The starting design is a nanobody that lies against a mostly helical patch of a NadR/Ttd14 AAA domain-containing protein from Bacillota. Every structure and effect on binding here is a computed estimate, presumably reasonable but never measured.

Target: MKPKECLIGVCGNCVSGKTTLVEGLTAMGYKAINIPQEHSVSKNLWKRKQPDFLVMLTCSLETAQKRRNISWGKERLELQRKRLQTAKEYCDLYLPTDDLTIPEMLLKTVTAVREKCSCKTD

Starting nanobody: EVQLVESGGGLVQTGDSLRLSCAASGSLINVFLEAWFRQAPGKQRELVARVYSSGNIYYADFAKVRFTISRDTAKQTVYLQMSSLRPEDTAVYYCAVITDNRFYWGQGTQVTVSS

Modelled complex:
């Protein structure tokens, strides 16, 4: 499977950069979807979307508050992390975004996708 | 706040050409990538072309022969020259700019190609 044929699933806590990553990957010619696992009662929503590559983004509460002028706090973030537990365990890339620029986030993801998806010889 | 403004769309006939423009209303800092997307009714938005800050260019397969992306860095403007237009090119065309800290989208410009 060629890297640009891989379906990249993106999940993570709110404000971790999921929409930006999906849109940026698409602009670079990759197939990407946002998986709202952090809002799902089902722990396995991400499995049903059948991504070939799963990215789990994260950021701290402090970072989320700085990125958005939000009022929610520690309890909501803990609930989101609970809902993300299986995605974190099985993701192909776990990527904290607190100190990354948009190009850094994109290039780290593309590098990992290329390593996993580039050579499907049997 | 910086805004991207697309222009140059319209109603044209099969075989016609159009030049789309996308201009930034303020200063863009640390541009990584500029791109054109399109979205036809009932379809998902798809990449048409992109240009990296290095100057490297990529086209989607449907655009490789008929479309040209270019930019004027001094004017902070990106262009899409479309030739030999077909009814299947009918869509809203969006420009996008990725910088270090922001992903910008334009409002879109309608292109309609009649037979």
């Amino acid at each position: 499977m060629k890297p640009k044929e891989c379906l990249i699933g993106v999940c993570g806590n709110c404000v971790s950069g999921k929409t930006t990553l999906v849109e940026g990957l698409t602009a670079m010619g990759y197939k990407a979807i946002n998986i709202p696992q952090e809002h799902s009662v089902s722990k396995n929503l991400w499995k049903r979307k059948q991504p070939d590559f799963l990215v789990m983004l994260t950021c701290s509460l402090e970072t989320a508050q700085k990125r958005r002028n939000i009022s929610w706090g520690k309890e909501r973030l803990e609930l989101q992390r609970k809902r993300l537990q299986t995605a974190k365990e099985y993701c192909d890339l776990y990527l904290p975004t607190d100190d990354l620029t948009i190009p850094e986030m994109l290039l780290k993801t593309v590098t990992a996708v290329r390593e996993k998806c580039s050579c499907k010889t049997d | 706040e910086v805004q991207l403004v697309e222009s140059g769309g319209g109603l044209v006939q099969t075989g016609d050409s159009l030049r789309l423009s996308c201009a930034a209303s303020g200063s863009l800092i640390n541009v990584f990538l500029e791109a054109w997307f399109r979205q036809a009714p009932g379809k998902q938005r798809e990449l048409v072309a992109r240009v990296y800050s290095s100057g490297n260019i990529y086209y989607a397969d449907f655009a490789k022969v008929r479309f040209t992306i270019s930019r004027d860095t001094a004017k902070q403007t990106v262009y899409l020259q479309m030739s030999s237009l077909r009814p299947e090119d009918t869509a809203v065309y969006y420009c996008a700019v990725i910088t270090d800290n922001r992903f910008y989208w334009g409002q879109g410009t309608q292109v309609t190609v009649s037979s």

Numbering runs sequentially along each chain. The binder's framework residues Phe37 and Leu47 cover target Ala27, while its Trp105 hydrogen-bonds to target Glu23. From CDR1, Phe32 rests against target Met28 and Pro103. From CDR2, Arg50 hydrogen-bonds to the target backbone at Ala27 and Met28, close to the like-charged Lys4. CDR3 sets Ile98 against target Ile102 and Leu106, Asp100 against target Thr101, and Phe103 against target Glu23 and Gly24. All substitutions are in the binder.

Problem: What do R50F and F103L do to the starting design?

Solution: The variant ranks far lower, and no reliable binding mode emerges. Phenylalanine cannot make Arg50's hydrogen bonds to the target backbone, and leucine offers less surface to target Glu23 and Gly24. Either loss could matter.

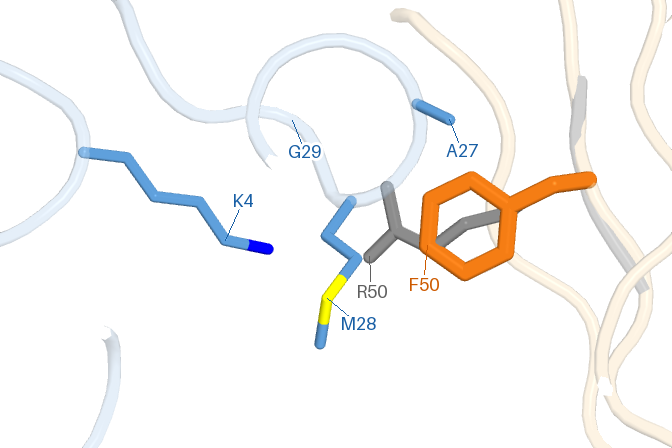
R50F overlaid on the earlier pose near Lys4, Ala27 and Met28, with the old side chain gray, the new one orange and target residues blue. Only one of the repeated predictions is pictured each time, with dashes for its possible hydrogen bonds; some don't hold up in repeat predictions, and the text doesn't count them.

Problem: How does R50G fare with D100Y?

Solution: It is a much poorer predicted binder, with no dependable placement. Glycine removes Arg50's hydrogen-bonding side chain. Asp100 shares a backbone hydrogen bond with target Ile102, which tyrosine could keep in principle, though its bulk may disturb the loop.

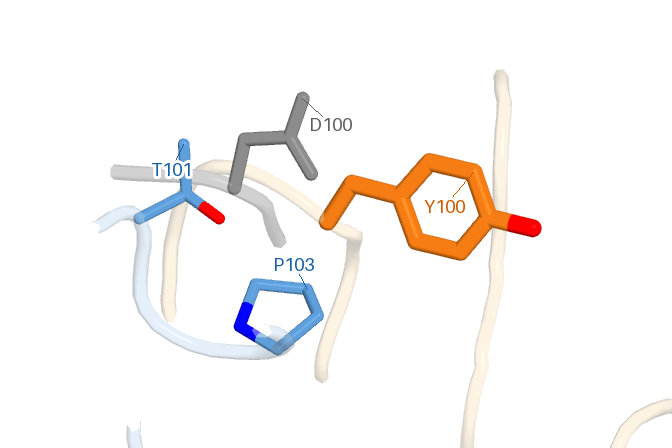
D100Y beside target Thr101 and Pro103.

Problem: What about N101T and F103L, both in CDR3?

Solution: The pair is computed to be unfavorable. Thr101, like the asparagine before it, only grazes target Ile102. Leu103 keeps target Glu23 but gives up Gly24, a loss that binder Tyr52's new contact with target Met28 apparently does not offset.

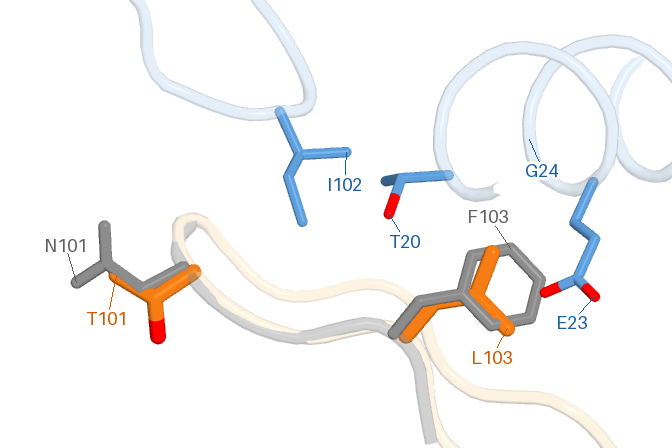
F103L and N101T near target Glu23, Gly24 and Ile102.

Problem: What follows from Y52W and T99N?

Solution: The variant ranks far lower and cannot be placed with confidence. Tyr52 only brushes target Met28, and Thr99 does the same to target Ile102 and Pro103. Such light contacts do not explain the drop.

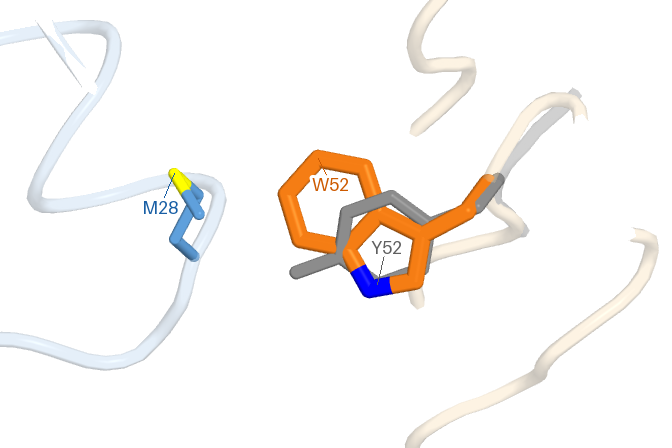
Y52W overlaid on the earlier pose beside target Met28.

Problem: How do L33V and F103N compare with the start?

Solution: They are computed to be strongly unfavorable, leaving the pose uncertain. Valine shortens a CDR1 side chain that only just reaches target Ala27 and Met28. Asparagine replaces the ring over target Glu23 and Gly24 with a small amide, plausibly sacrificing nonpolar cover.

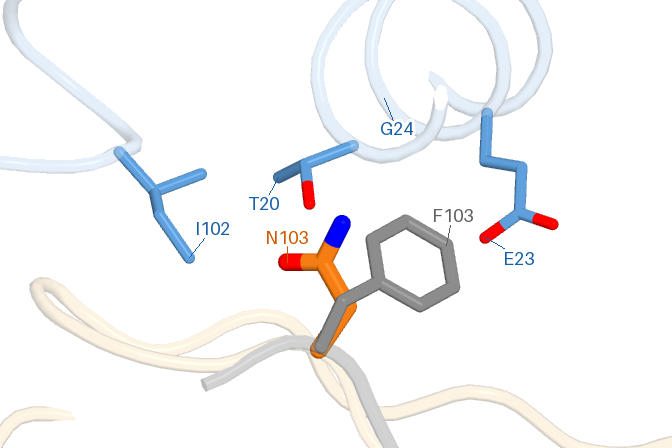
F103N overlaid on the earlier pose near target Glu23 and Gly24.

Problem: What if CDR1 takes F32N and L33I?

Solution: This is a far poorer predicted binder, without a trustworthy pose. Target Met28 and Pro103 are nonpolar partners, so replacing Phe32 with an amide is the likelier cause, though isoleucine's branching may contribute.

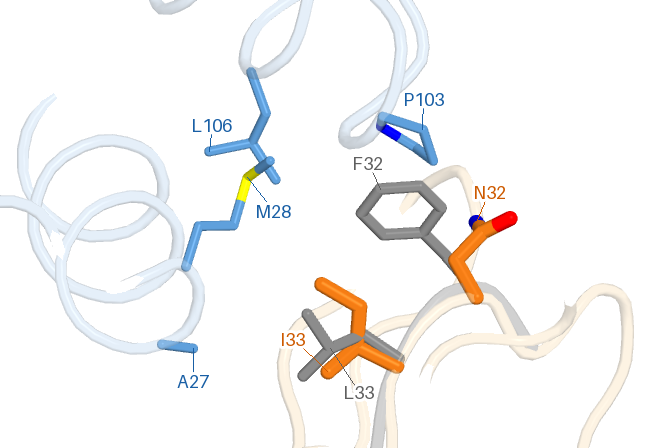
F32N and L33I overlaid on the earlier pose near target Ala27, Met28 and Pro103.

Problem: And F32V with D100Y?

Solution: The variant ranks much lower, its position unresolved. Valine is nonpolar but probably too short to span target Met28 and Pro103. Tyrosine also replaces Asp100 beside target Thr101, so the blame cannot be divided.

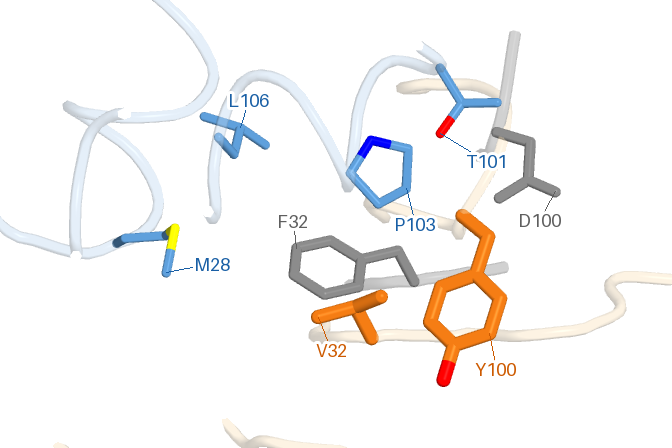
D100Y and F32V near target Met28, Thr101 and Pro103.

Problem: What comes of N101W and F103I?

Solution: The variant ranks higher and becomes the best design so far. Where Asn101 only skims target Ile102, tryptophan lays its broad ring against the target loop at Leu100 and Thr101. Ile103 keeps target Glu23 and trades Gly24 for Thr20. Elsewhere, binder Tyr52 settles against target Met28, and Arg50 loses its hydrogen bond to target Ala27. The new nonpolar contacts may explain the gain, and both substitutions carry forward.

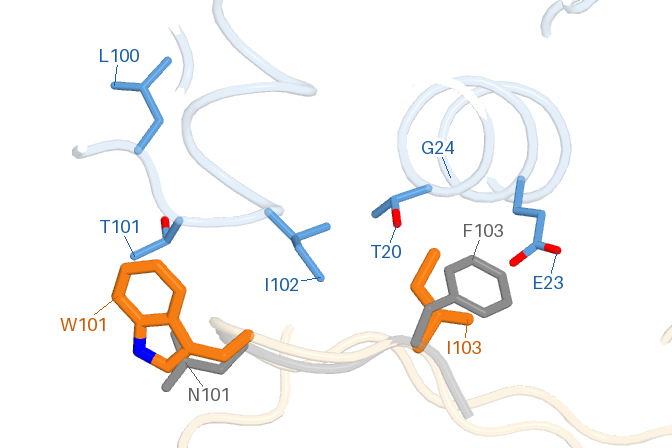
F103I and N101W near target Thr20, Glu23, Leu100 and Thr101.

Problem: On this new background, what do F32Y and I103L do?

Solution: They are computed to be highly unfavorable. Phe32 here meets target Met28, Pro103 and Leu106, but tyrosine retains only Pro103, perhaps because its hydroxyl suits this greasy patch poorly. Leu103 keeps target Glu23 but loses Thr20, and binder Leu33 comes away from target Ala27.

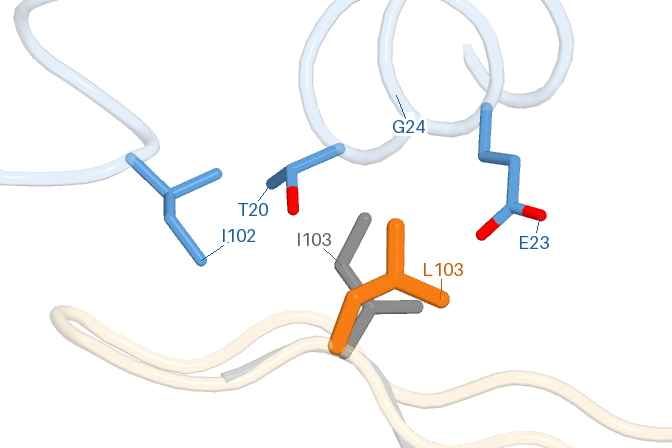
I103L near target Thr20 and Glu23.

Problem: How about R50M and D100R?

Solution: The variant is a much poorer predicted binder, with no convincing pose. Methionine removes the positive charge near target Lys4, but also the hydrogen bond to target Met28's backbone. Arginine lengthens the side chain beside target Thr101 and reverses its charge. Any relief of repulsion seems outweighed.

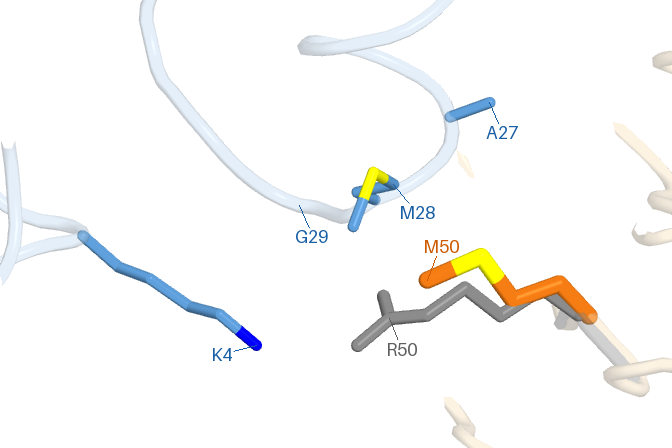
R50M overlaid on the earlier pose near target Lys4 and Met28.

Problem: What happens when CDR2 takes Y52L and Y58F?

Solution: This is a better predicted binder, and it takes over as the best design so far. Tyr58 has no lasting contact, whereas Phe58 lies against target Lys4 and Gly29. Shedding the hydroxyl may let the ring settle along the lysine's hydrocarbon stem. Leu52 gives up target Met28, and binder Ile98 loses target Leu106. Both substitutions are kept, with their shares unknown.

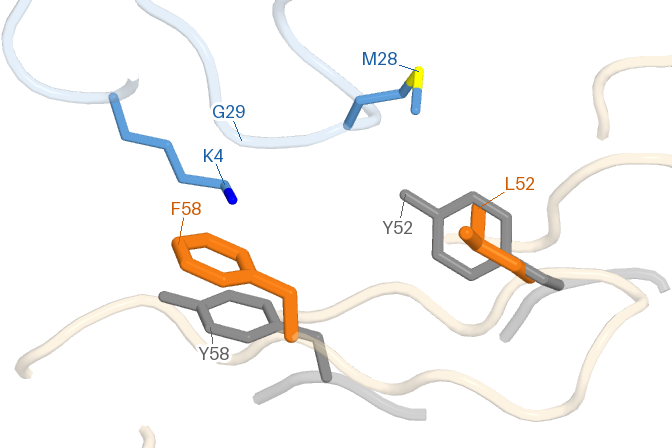
Y58F and Y52L near target Lys4, Met28 and Gly29.

Problem: What is the effect of L33D and T99E?

Solution: The variant ranks far below the best design so far and has no reliable placement. Leu33 now sits against target Ala27 and Met28, while Thr99 lightly meets target Ile102 and Pro103. Burying carboxylates against these nonpolar residues would probably be costly.

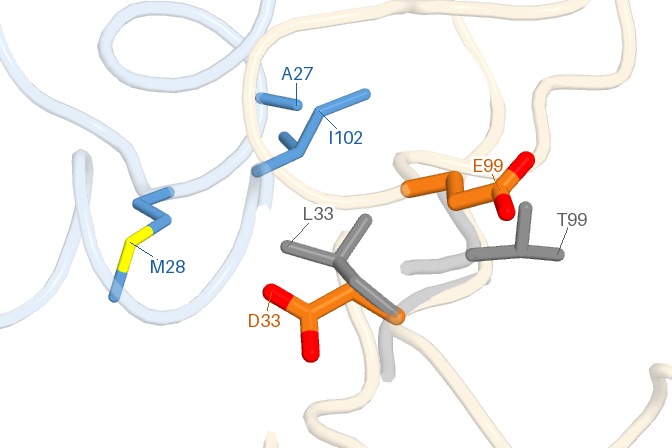
L33D and T99E overlaid on the earlier pose near target Ala27, Met28 and Ile102.

Problem: How do F32L and R102I turn out?

Solution: They are computed to be very unfavorable, and the pose becomes doubtful. Phe32 now spans target Met28, Pro103, Leu106 and Leu107, a patch leucine may be too small to fill. Arg102 only grazes target Ile102, though replacing it could alter CDR3's shape.

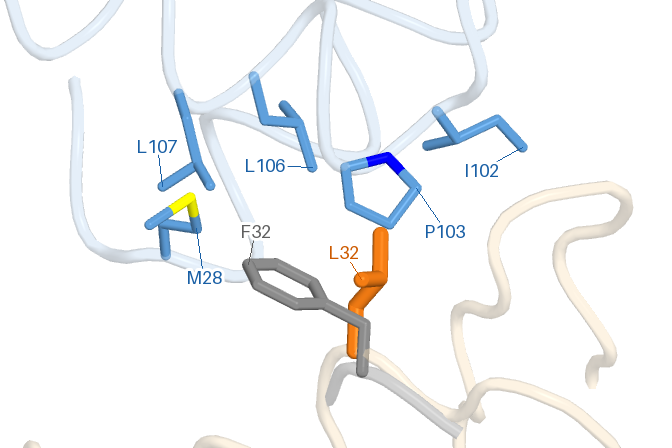
F32L overlaid on the earlier pose near target Met28, Pro103, Leu106 and Leu107.

Problem: What do I29T and W101N bring?

Solution: The variant ranks about level, so the best design so far stays. CDR1 position 29 makes no persistent contact either way. Asn101 gives up target Leu100 and Thr101 and merely brushes Ile102. Unless Thr29 compensates, the tryptophan seems dispensable here, hinting that Ile103 matters more in the earlier gain.

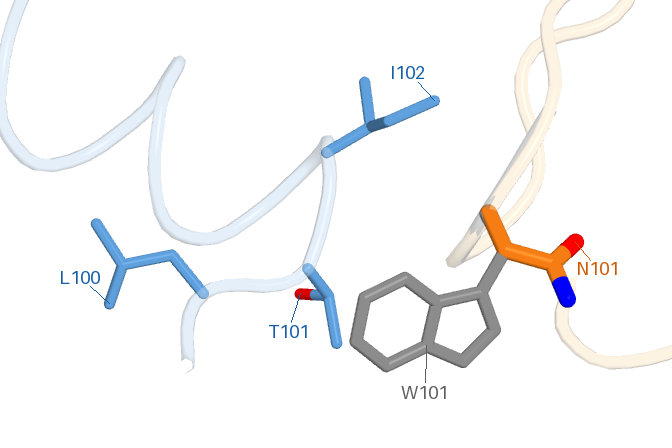
W101N near target Leu100, Thr101 and Ile102.

Problem: Where do F58P and I98V lead?

Solution: The result is a far poorer predicted binder, in a shifted pose. Pro58 loses target Lys4 and Gly29. Val98 exchanges a firm contact with target Ile102 for glancing ones with Ala27, Ile102 and Leu106. Both smaller side chains plausibly loosen the fit.

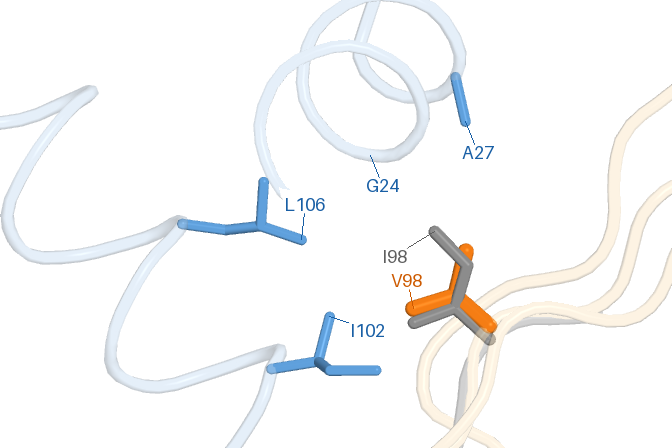
I98V near target Ala27, Ile102 and Leu106.

Problem: What about F58W with I103N?

Solution: The variant ranks much lower and adopts a different pose, in which neither new residue keeps steady contact. Tryptophan may be too large beside target Lys4 and Gly29, or asparagine too polar to replace isoleucine against target Thr20 and Glu23.

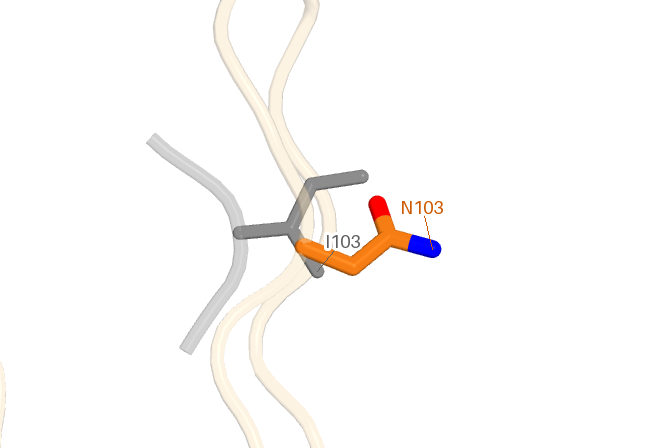
I103N, with the old binder overlaid on the new pose and no target residue close enough to draw.

The best design overall carries Y52L, Y58F, N101W and F103I. It ranks far higher than the start, and its interface is predicted with confidence.

Final nanobody: EVQLVESGGGLVQTGDSLRLSCAASGSLINVFLEAWFRQAPGKQRELVARVLSSGNIFYADFAKVRFTISRDTAKQTVYLQMSSLRPEDTAVYYCAVITDWRIYWGQGTQVTVSS

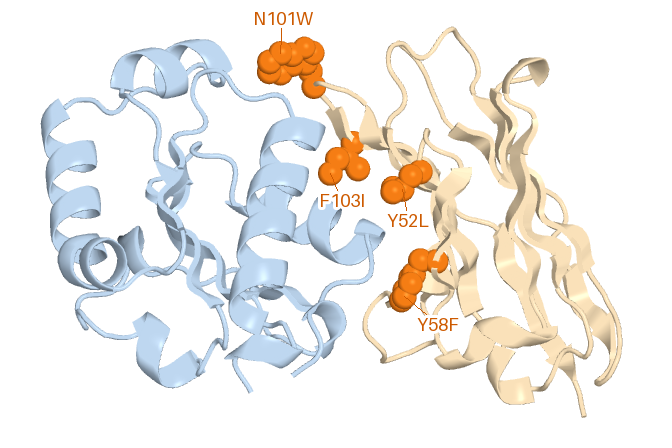
The final complex, with the target pale blue, the binder pale orange and side chains that differ from the start as orange spheres.

For this target, the predictions favor close-fitting nonpolar cover. That means binder Phe32 across target Met28, Pro103, Leu106 and Leu107; binder Leu33, Phe37 and Leu47 around target Ala27; and binder Ile98 against target Ile102. At the edges, they favor phenylalanine at binder position 58, against target Lys4 and Gly29, and isoleucine at 103, against target Thr20 and Glu23. Tryptophan at 101 adds contact but appears optional.

They also favor keeping the hydrogen bonds from binder Arg50 to target Met28's backbone, from Asp100's backbone to target Ile102, and from Trp105 to target Glu23. They disfavor replacing Phe32, Arg50 or Asp100, adding acids at 33 and 99, and putting leucine or asparagine at 103. Because every variant pairs substitutions, each preference for a single position remains an inference.